# Redesigning a nanobody against FlgN

Our target is the bacterial protein FlgN: MEQFFVGFETLAKLYGSLAEANMFFYRNHEDVDNFRNLIEQRAMVIEDTEVIFSELKSKFFDKFGEENITHANLIDFIYAVVEKIPETADYAKQVTDSLRELVETNKLVEKKVGSFQEKLKTEVGKVRQTSKSLTGYRQLETYGSCFINKIK

We start from this nanobody, numbered sequentially along its chain: QVQLVETGGGLVQAGGSLRLSCVASGGNFIIIDMGWFRQAPGKERDFVAGIRFLGGRTYYQDSVKGRFTISRDNAKNTVYLQMNSLKPEDTAVYYCKAEVIIRGGKIYTRDVWGRGTLVTVSS

This is the structural model for those sequences.
């Protein structure tokens, strides 16, 4: 039980920190070093959120069995936890609020990256860039859109 | 094991300035936020200023807004507190605090505190 509260709180803080990193990049002068720093920070945080999500799915399965967790996305998983453990609802809200903020700030970063793209392609080739950072950016935008529709 | 070390405290005259530094080190972690609290003799520990470490968003106690500036250096895992226009009531032990995500086997949050640095503002 404690694992779901701690896990959701940790996810919310990690997603919130990504939203803050997005705003720092968006508000400051365009340069390649700032973008490289953003990408590296996002990759590390995304990796940690994936580890936490996997651990929580495993604990949910251990506690409740095979109920629909094999292919659950993050939003559907959060709702499944709240359904089984209603006490997690406030913590789940923290996760979904941080995802909403992340989705909105991702849009700002994407716009800025688009207008800076030619210079960034040169420097991205020098950084050990993975599709993981860019894929995670797109995945979080998708998850946030699904969540917003579901909370209505 | 994550540790916080404060530097930059000392004695200064009213109206003067000091700059505090706090470095986080030890182990495998991500800093979520860092900040400063202070404790005057006979009083409880009070929030002073905080910063979201990745994004740089800042927060200030009302009594220090406009006089104190918090900043950070992500590469050095360091937070700074620039204290200007110091007053005798700013006299306190200043503590650094960080909320971190511990990495490695299990991933979880933890609050970490420094041992403090004394700031004395004389009239």
């Amino acid at each position: 039980m404690e694992q779901f509260f701690v896990g959701f709180e940790t996810l919310a803080k990690l997603y919130g920190s990504l939203a803050e990193a997005n705003m720092f990049f968006y508000r400051n002068h365009e340069d390649v070093d700032n973008f490289r720093n953003l990408i590296e920070q996002r990759a590390m945080v995304i990796e940690d959120t994936e580890v936490i999500f996997s651990e929580l799915k495993s604990k949910f399965f251990d506690k409740f069995g095979e109920e629909n967790i094999t292919h659950a996305n993050l939003i559907d998983f959060i709702y499944a936890v709240v359904e089984k453990i209603p006490e997690t609802a406030d913590y789940a809200k923290q996760v979904t609020d941080s995802l909403r903020e992340l989705v909105e700030t991702n849009k700002l970063v994407e716009k800025k990256v688009g207008s800076f793209q030619e210079k960034l392609k040169t420097e991205v080739g020098k950084v050990r860039q993975t599709s993981k950072s860019l894929t995670g950016y797109r995945q979080l935008e998708t998850y946030g859109s699904c969540f917003i529709n579901k909370i209505k | 094991q994550v540790q916080l070390v404060e530097t930059g405290g000392g004695l200064v005259q009213a109206g003067g300035s000091l700059r505090l530094s706090c470095v986080a080190s030890g182990g495998n972690f991500i800093i979520i936020d860092m900040g400063w609290f202070r404790q005057a003799p006979g009083k409880e520990r009070d929030f002073v200023a905080g910063i979201r470490f990745l994004g740089g968003r800042t927060y200030y106690q009302d009594s220090v807004k406009g006089r104190f500036t918090i900043s950070r250096d992500n590469a050095k895992n360091t937070v700074y507190l620039q204290m200007n226009s110091l007053k005798p009531e700013d006299t306190a032990v200043y503590y650094c605090k960080a909320e971190v995500i511990i990495r490695g086997g299990k991933i979880y949050t933890r609050d970490v505190w420094g041992r403090g640095t004394l700031v004395t503002v004389s009239s």

Every structure and binding outcome here is a computed prediction, with no experiment behind it.

## 1. L54N, G55I and T109I

With L54N, G55I and T109I, the modelled complex seems far more tightly bound. In the binder's CDR2 loop, Leu54 rests against target Ser17 and Gln41, whereas Asn54 hydrogen-bonds to Ser17. Ile55 leans on target Phe24, which glycine only grazed. In CDR3, Ile109 extends threonine's contact with target Thr10 to Glu9 and Lys13.

Added nonpolar contact may explain the gain, but we cannot credit any single replacement. This design becomes the parent, on which the next step builds.

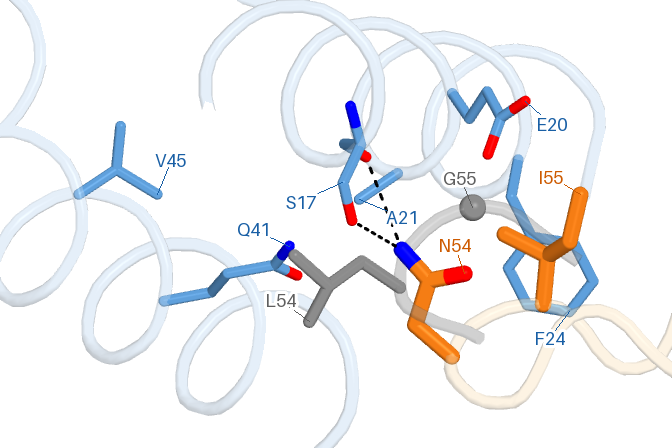
L54N and G55I beside target Ser17, Phe24 and Gln41, with old side chains gray, new ones orange and target residues blue. Here and below, any dashes link polar atoms that lie close in one sampled model; a bond that most other predictions lack is treated as absent in the text.

## 2. E99Y and I101L

The predicted outcome of E99Y and I101L for target engagement is a large loss. In the parent's CDR3, Glu99 forms a salt bridge with target Lys13, and Ile101 sits against target Thr10 and Leu14. The variant cannot be placed reliably, so we can only infer that losing the charge, changing the fit, or both, is costly. We keep the parent.

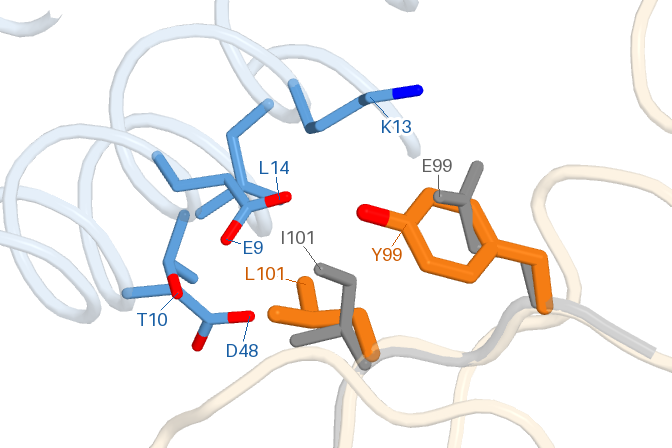
E99Y and I101L laid onto the parent's pose, near target Thr10, Lys13 and Leu14.

## 3. N54F and I55G

Carrying N54F and I55G, the binder improves on the parent in predicted binding. Phe54 trades the hydrogen bonds to target Ser17 for contact across Ser17, Ala21, Gln41 and Val45. Restoring Gly55 gives up most of the contact with target Phe24. A broad ring plausibly suits this partly nonpolar helical surface well enough to cover both losses. This is our new parent.

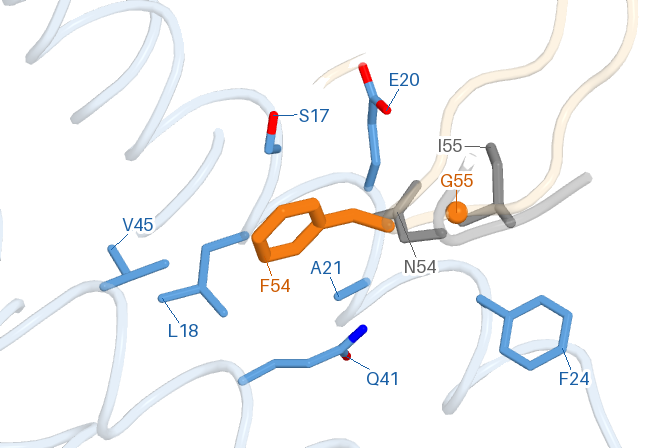
N54F and I55G among target Ser17, Ala21, Phe24, Gln41 and Val45.

## 4. R52K and K106D

The binder bearing R52K and K106D is predicted to stick far worse than the parent. In CDR2, Arg52 pairs with target Glu20, but Lys52 finds no lasting partner. In CDR3, Asp106 gains a salt bridge to target Lys59, while binder Glu99 and Ile107 lose their packing against target Lys13 and Asp48, respectively. A new charge pair apparently cannot offset the disruption, and the parent stays.

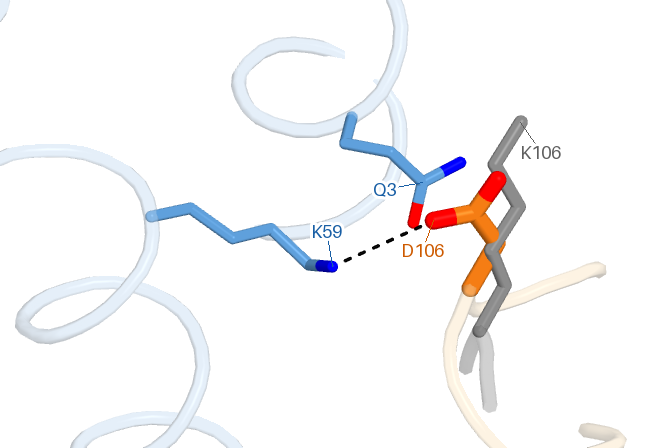
K106D near target Gln3 and Lys59, with the parent laid onto the new pose.

## 5. R103V

The R103V variant is expected to bind far worse. The parent's Arg103, in CDR3, forms salt bridges with target Glu47 and Asp48. Valine is short and uncharged, so it probably cannot serve this acidic patch, though no trustworthy pose emerges to show us. We keep arginine.

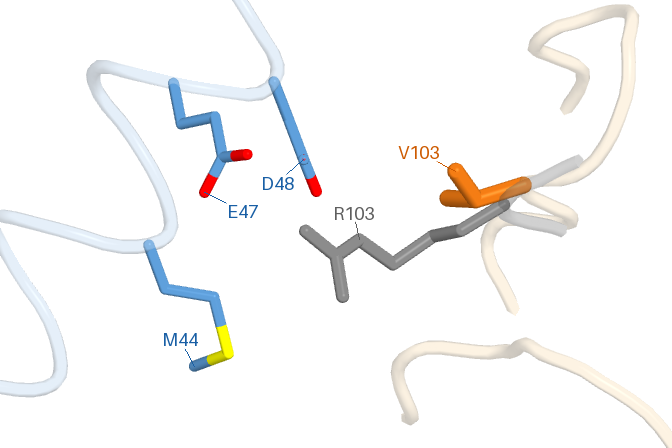
R103V laid onto the parent's pose, beside target Met44, Glu47 and Asp48.

## 6. R52H, I101S and I107M

With R52H, I101S and I107M, the computed complex seems more loosely bound. His52 hydrogen-bonds to target Ser17 and still touches Glu20, but the salt bridge is gone. Ser101 only brushes target Thr10 and Leu14. In CDR3, Met107 fails to settle where isoleucine lay against target Asp48, Val51 and Ile52. Any of these losses could contribute, and we carry nothing forward.

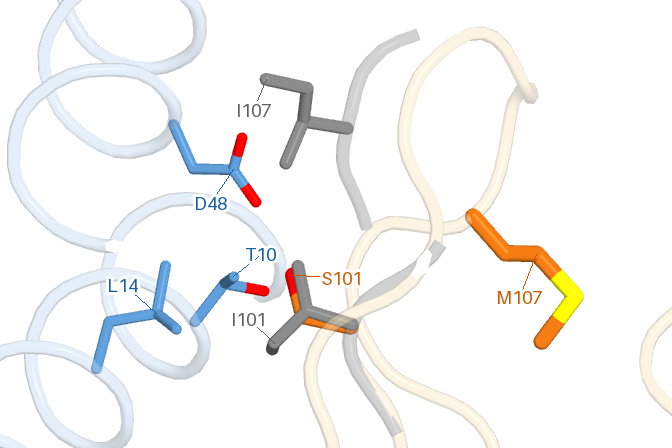
I107M and I101S near target Thr10, Leu14 and Asp48, with the parent laid onto the new pose.

## 7. R103K

For R103K, the predicted outcome is a large loss of engagement, with no dependable pose. Notice that lysine keeps the positive charge. We can infer that target Glu47 and Asp48 call for something more, perhaps arginine's longer reach or its flat guanidinium group, which donates several hydrogen bonds at once. The parent stands.

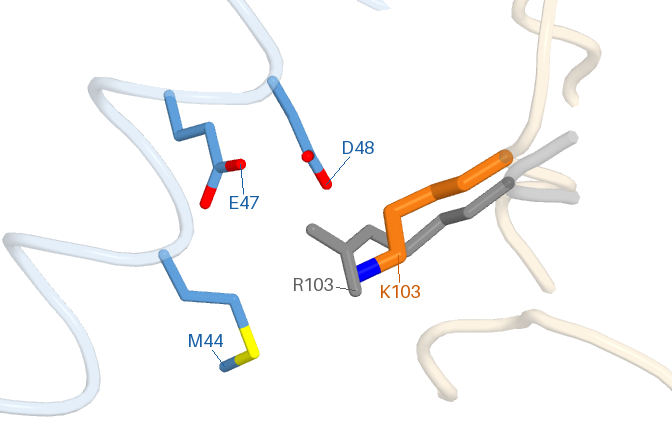
R103K laid onto the parent's pose, next to target Met44, Glu47 and Asp48.

## 8. I107Y

Carrying I107Y, the binder is improved in modelled binding. Tyr107 keeps isoleucine's contacts with target Asp48, Val51 and Ile52, and adds a hydrogen bond to Asp48. Here a single replacement earns the credit. The likely reason is that tyrosine offers both a ring and a polar tip to a patch where nonpolar residues adjoin an acid. We adopt it as the parent.

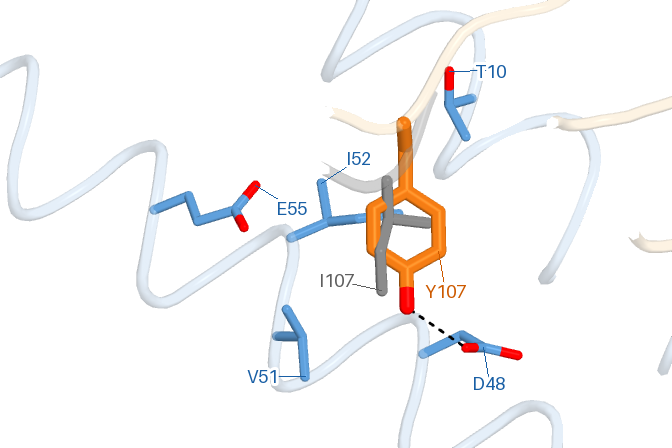
I107Y beside target Asp48, Val51 and Ile52.

## 9. R52K and Y108D

The binder bearing R52K and Y108D is expected to stick worse than the parent. Lys52 again lets go of target Glu20, although binder Arg57 now pairs with that acid. Position 108, in CDR3, only skims target Val6 before and after. That points toward the loss of Arg52 as the cause, without isolating it. We drop both replacements.

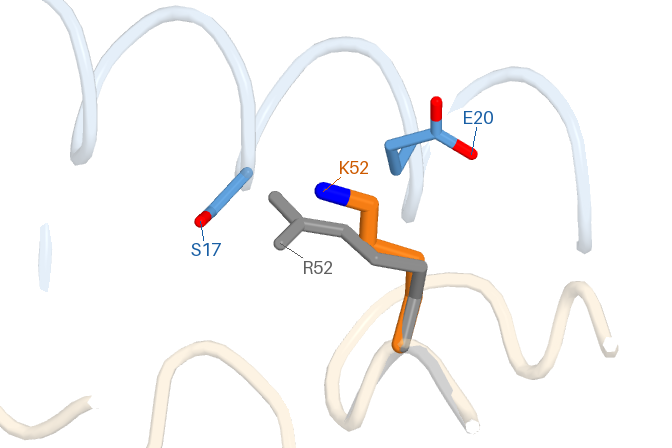
R52K near target Ser17 and Glu20.

## 10. I101T and Y108L

The variant with I101T and Y108L is predicted to bind far worse, and its placement is uncertain. In the parent, Ile101 covers target Thr10 and Leu14, so a smaller, more polar threonine may fit poorly. Tyr108 hardly meets the target, but it could support the loop's shape. We cannot separate these explanations, and we keep the parent.

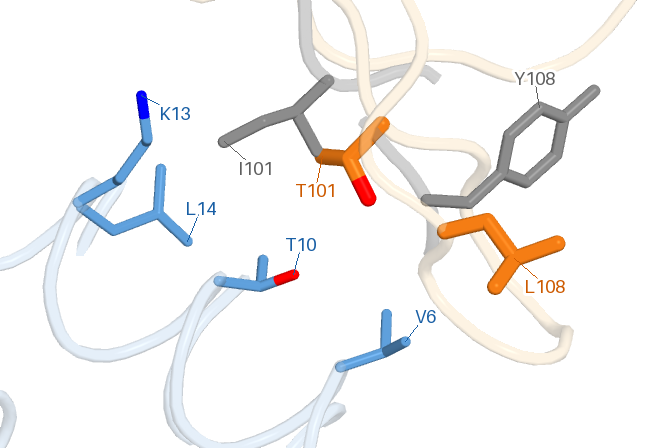
I101T and Y108L with target Val6, Thr10, Lys13 and Leu14.

## 11. F54L, G55I and E99Q

With F54L, G55I and E99Q, the modelled complex seems far looser, and the binder docks differently. Leu54 moves to target Thr10 and Leu14, Ile55 to target Asp48 and Val51, and Gln99 to target Met44. Neutralizing Glu99 removes its salt bridge to target Lys13, which may help set the orientation, though the CDR2 replacements could also drive the shift. The parent remains.

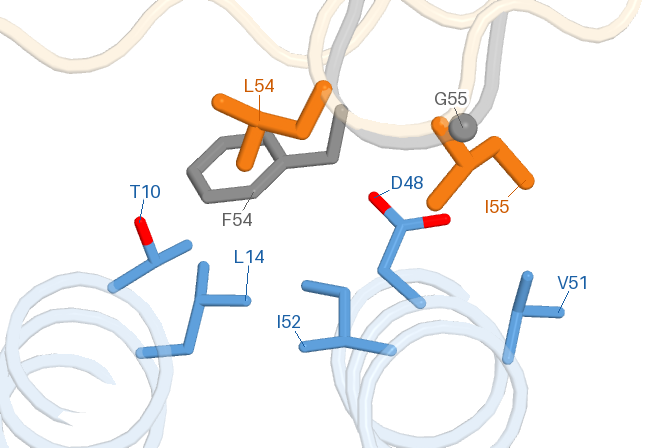
F54L and G55I near target Thr10, Leu14, Asp48 and Val51, with the parent laid onto the new pose.

## 12. R52F, G55S and I109D

The computed outcome of R52F, G55S and I109D is a large loss of engagement. Phe52 touches target Glu20 but cannot pair with its charge, while binder Ser55 and Arg57 make new polar contacts to that acid. Asp109 swaps isoleucine's packing against target Glu9 and Lys13 for a salt bridge to Lys13.

These contacts look reasonable and do not readily explain the result. Perhaps the new polar bonds fail to repay the cost of shedding water. We stay with the parent.

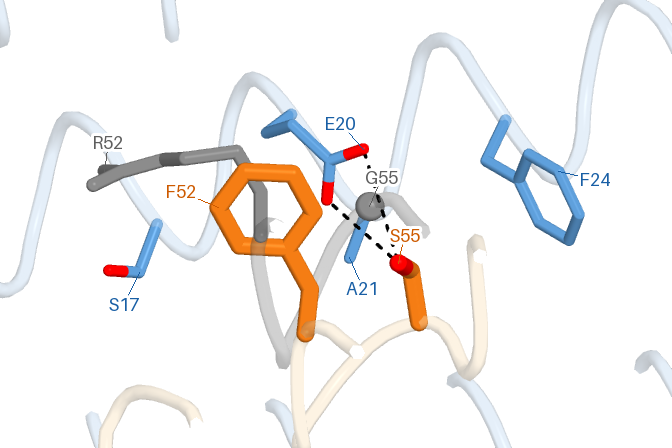
G55S and R52F beside target Ser17, Glu20, Ala21 and Phe24.

## 13. R103Y

Carrying R103Y, the binder is severely impaired in predicted binding, and no convincing pose appears. Tyrosine offers bulk and a hydroxyl, but cannot reproduce arginine's salt bridge to target Asp48. Taken with valine and lysine, this suggests that the site needs charge and shape together. Arg103 stays.

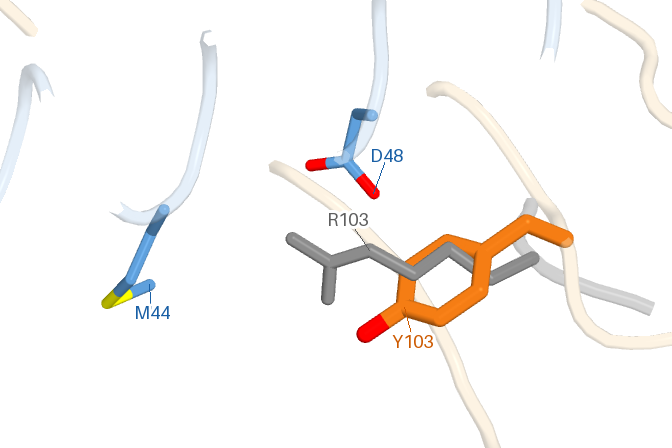
R103Y laid onto the parent's pose, beside target Met44 and Asp48.

## 14. R52K, F54L and Y107I

The binder bearing R52K, F54L and Y107I is predicted to hold on far worse than the parent. Lys52 scarcely reaches target Glu20. Ile107 keeps target Ile52 but loses Val51 and the hydrogen bond to Asp48. Leu54 retains phenylalanine's partners and even adds target Leu18 and Arg42, so wider contact at one position need not mean a better interface. We keep none of these replacements.

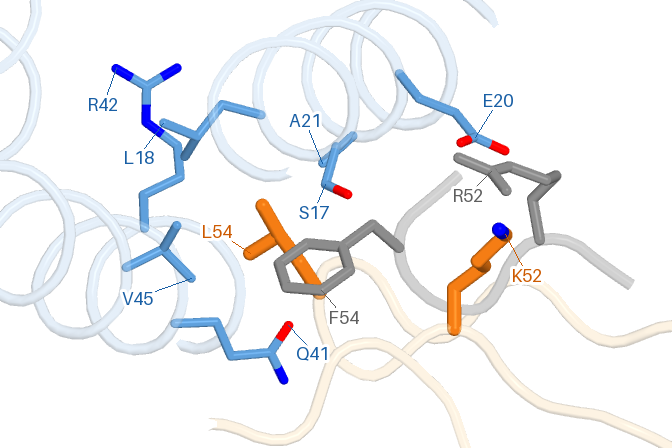
F54L and R52K among target Ser17, Leu18, Glu20, Gln41 and Arg42.

## 15. F54H and Y108P

The variant with F54H and Y108P is expected to bind worse. His54 holds only target Ser17, giving up Ala21, Gln41 and Val45, so a smaller, more polar ring seems less suited here. Pro108, like tyrosine, just grazes target Val6, but it may reshape CDR3, where neighbouring Lys106 and Tyr107 gain contacts. The parent is retained.

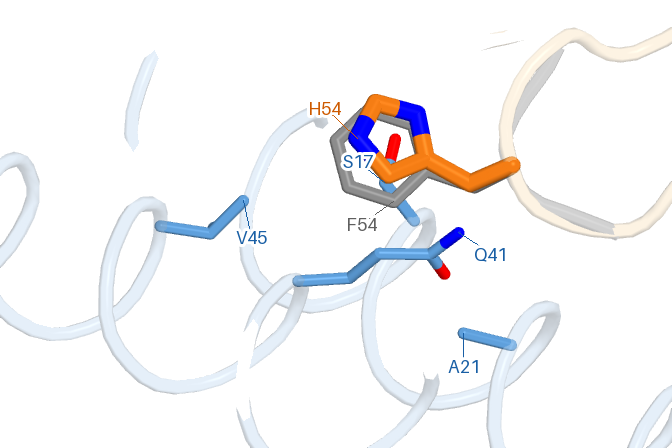
F54H beside target Ser17, Ala21, Gln41 and Val45.

## What FlgN asks of a binder

Our best design comes from step 8. It differs from the start by L54F, I107Y and T109I, and is predicted to bind far better, with a confidently modelled interface.

Here is its sequence: QVQLVETGGGLVQAGGSLRLSCVASGGNFIIIDMGWFRQAPGKERDFVAGIRFFGGRTYYQDSVKGRFTISRDNAKNTVYLQMNSLKPEDTAVYYCKAEVIIRGGKYYIRDVWGRGTLVTVSS

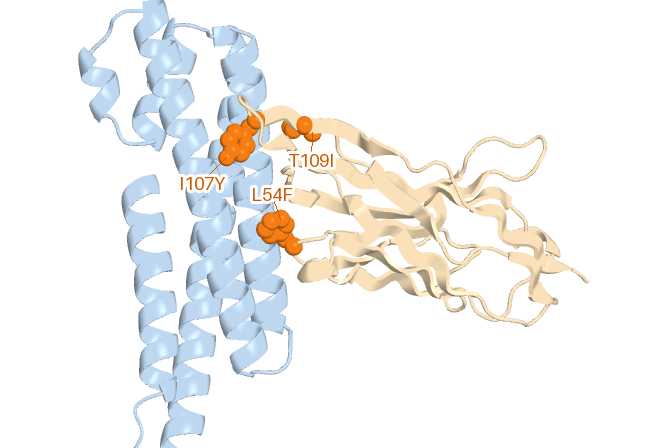
The whole final complex, with the target pale blue, the binder pale orange and side chains that differ from the start as orange spheres.

The predictions favor charged anchors on the binder: Arg52 for target Glu20, Glu99 for target Lys13, and Arg103 for target Asp48. Around them, they favor substantial nonpolar side chains: Phe54 against target Ala21 and Val45, Ile101 against Thr10 and Leu14, and Ile109 along Glu9 and Lys13. At binder position 107 they favor tyrosine, which covers target Val51 and Ile52 while hydrogen-bonding to Asp48.

The evidence is cleanest for Arg103 and Tyr107, since the other positions change only in combination. With that caution, the predictions argue against treating lysine as a stand-in for arginine, neutralizing the anchors, or trading nonpolar packing for small polar side chains, even when a new hydrogen bond or salt bridge appears.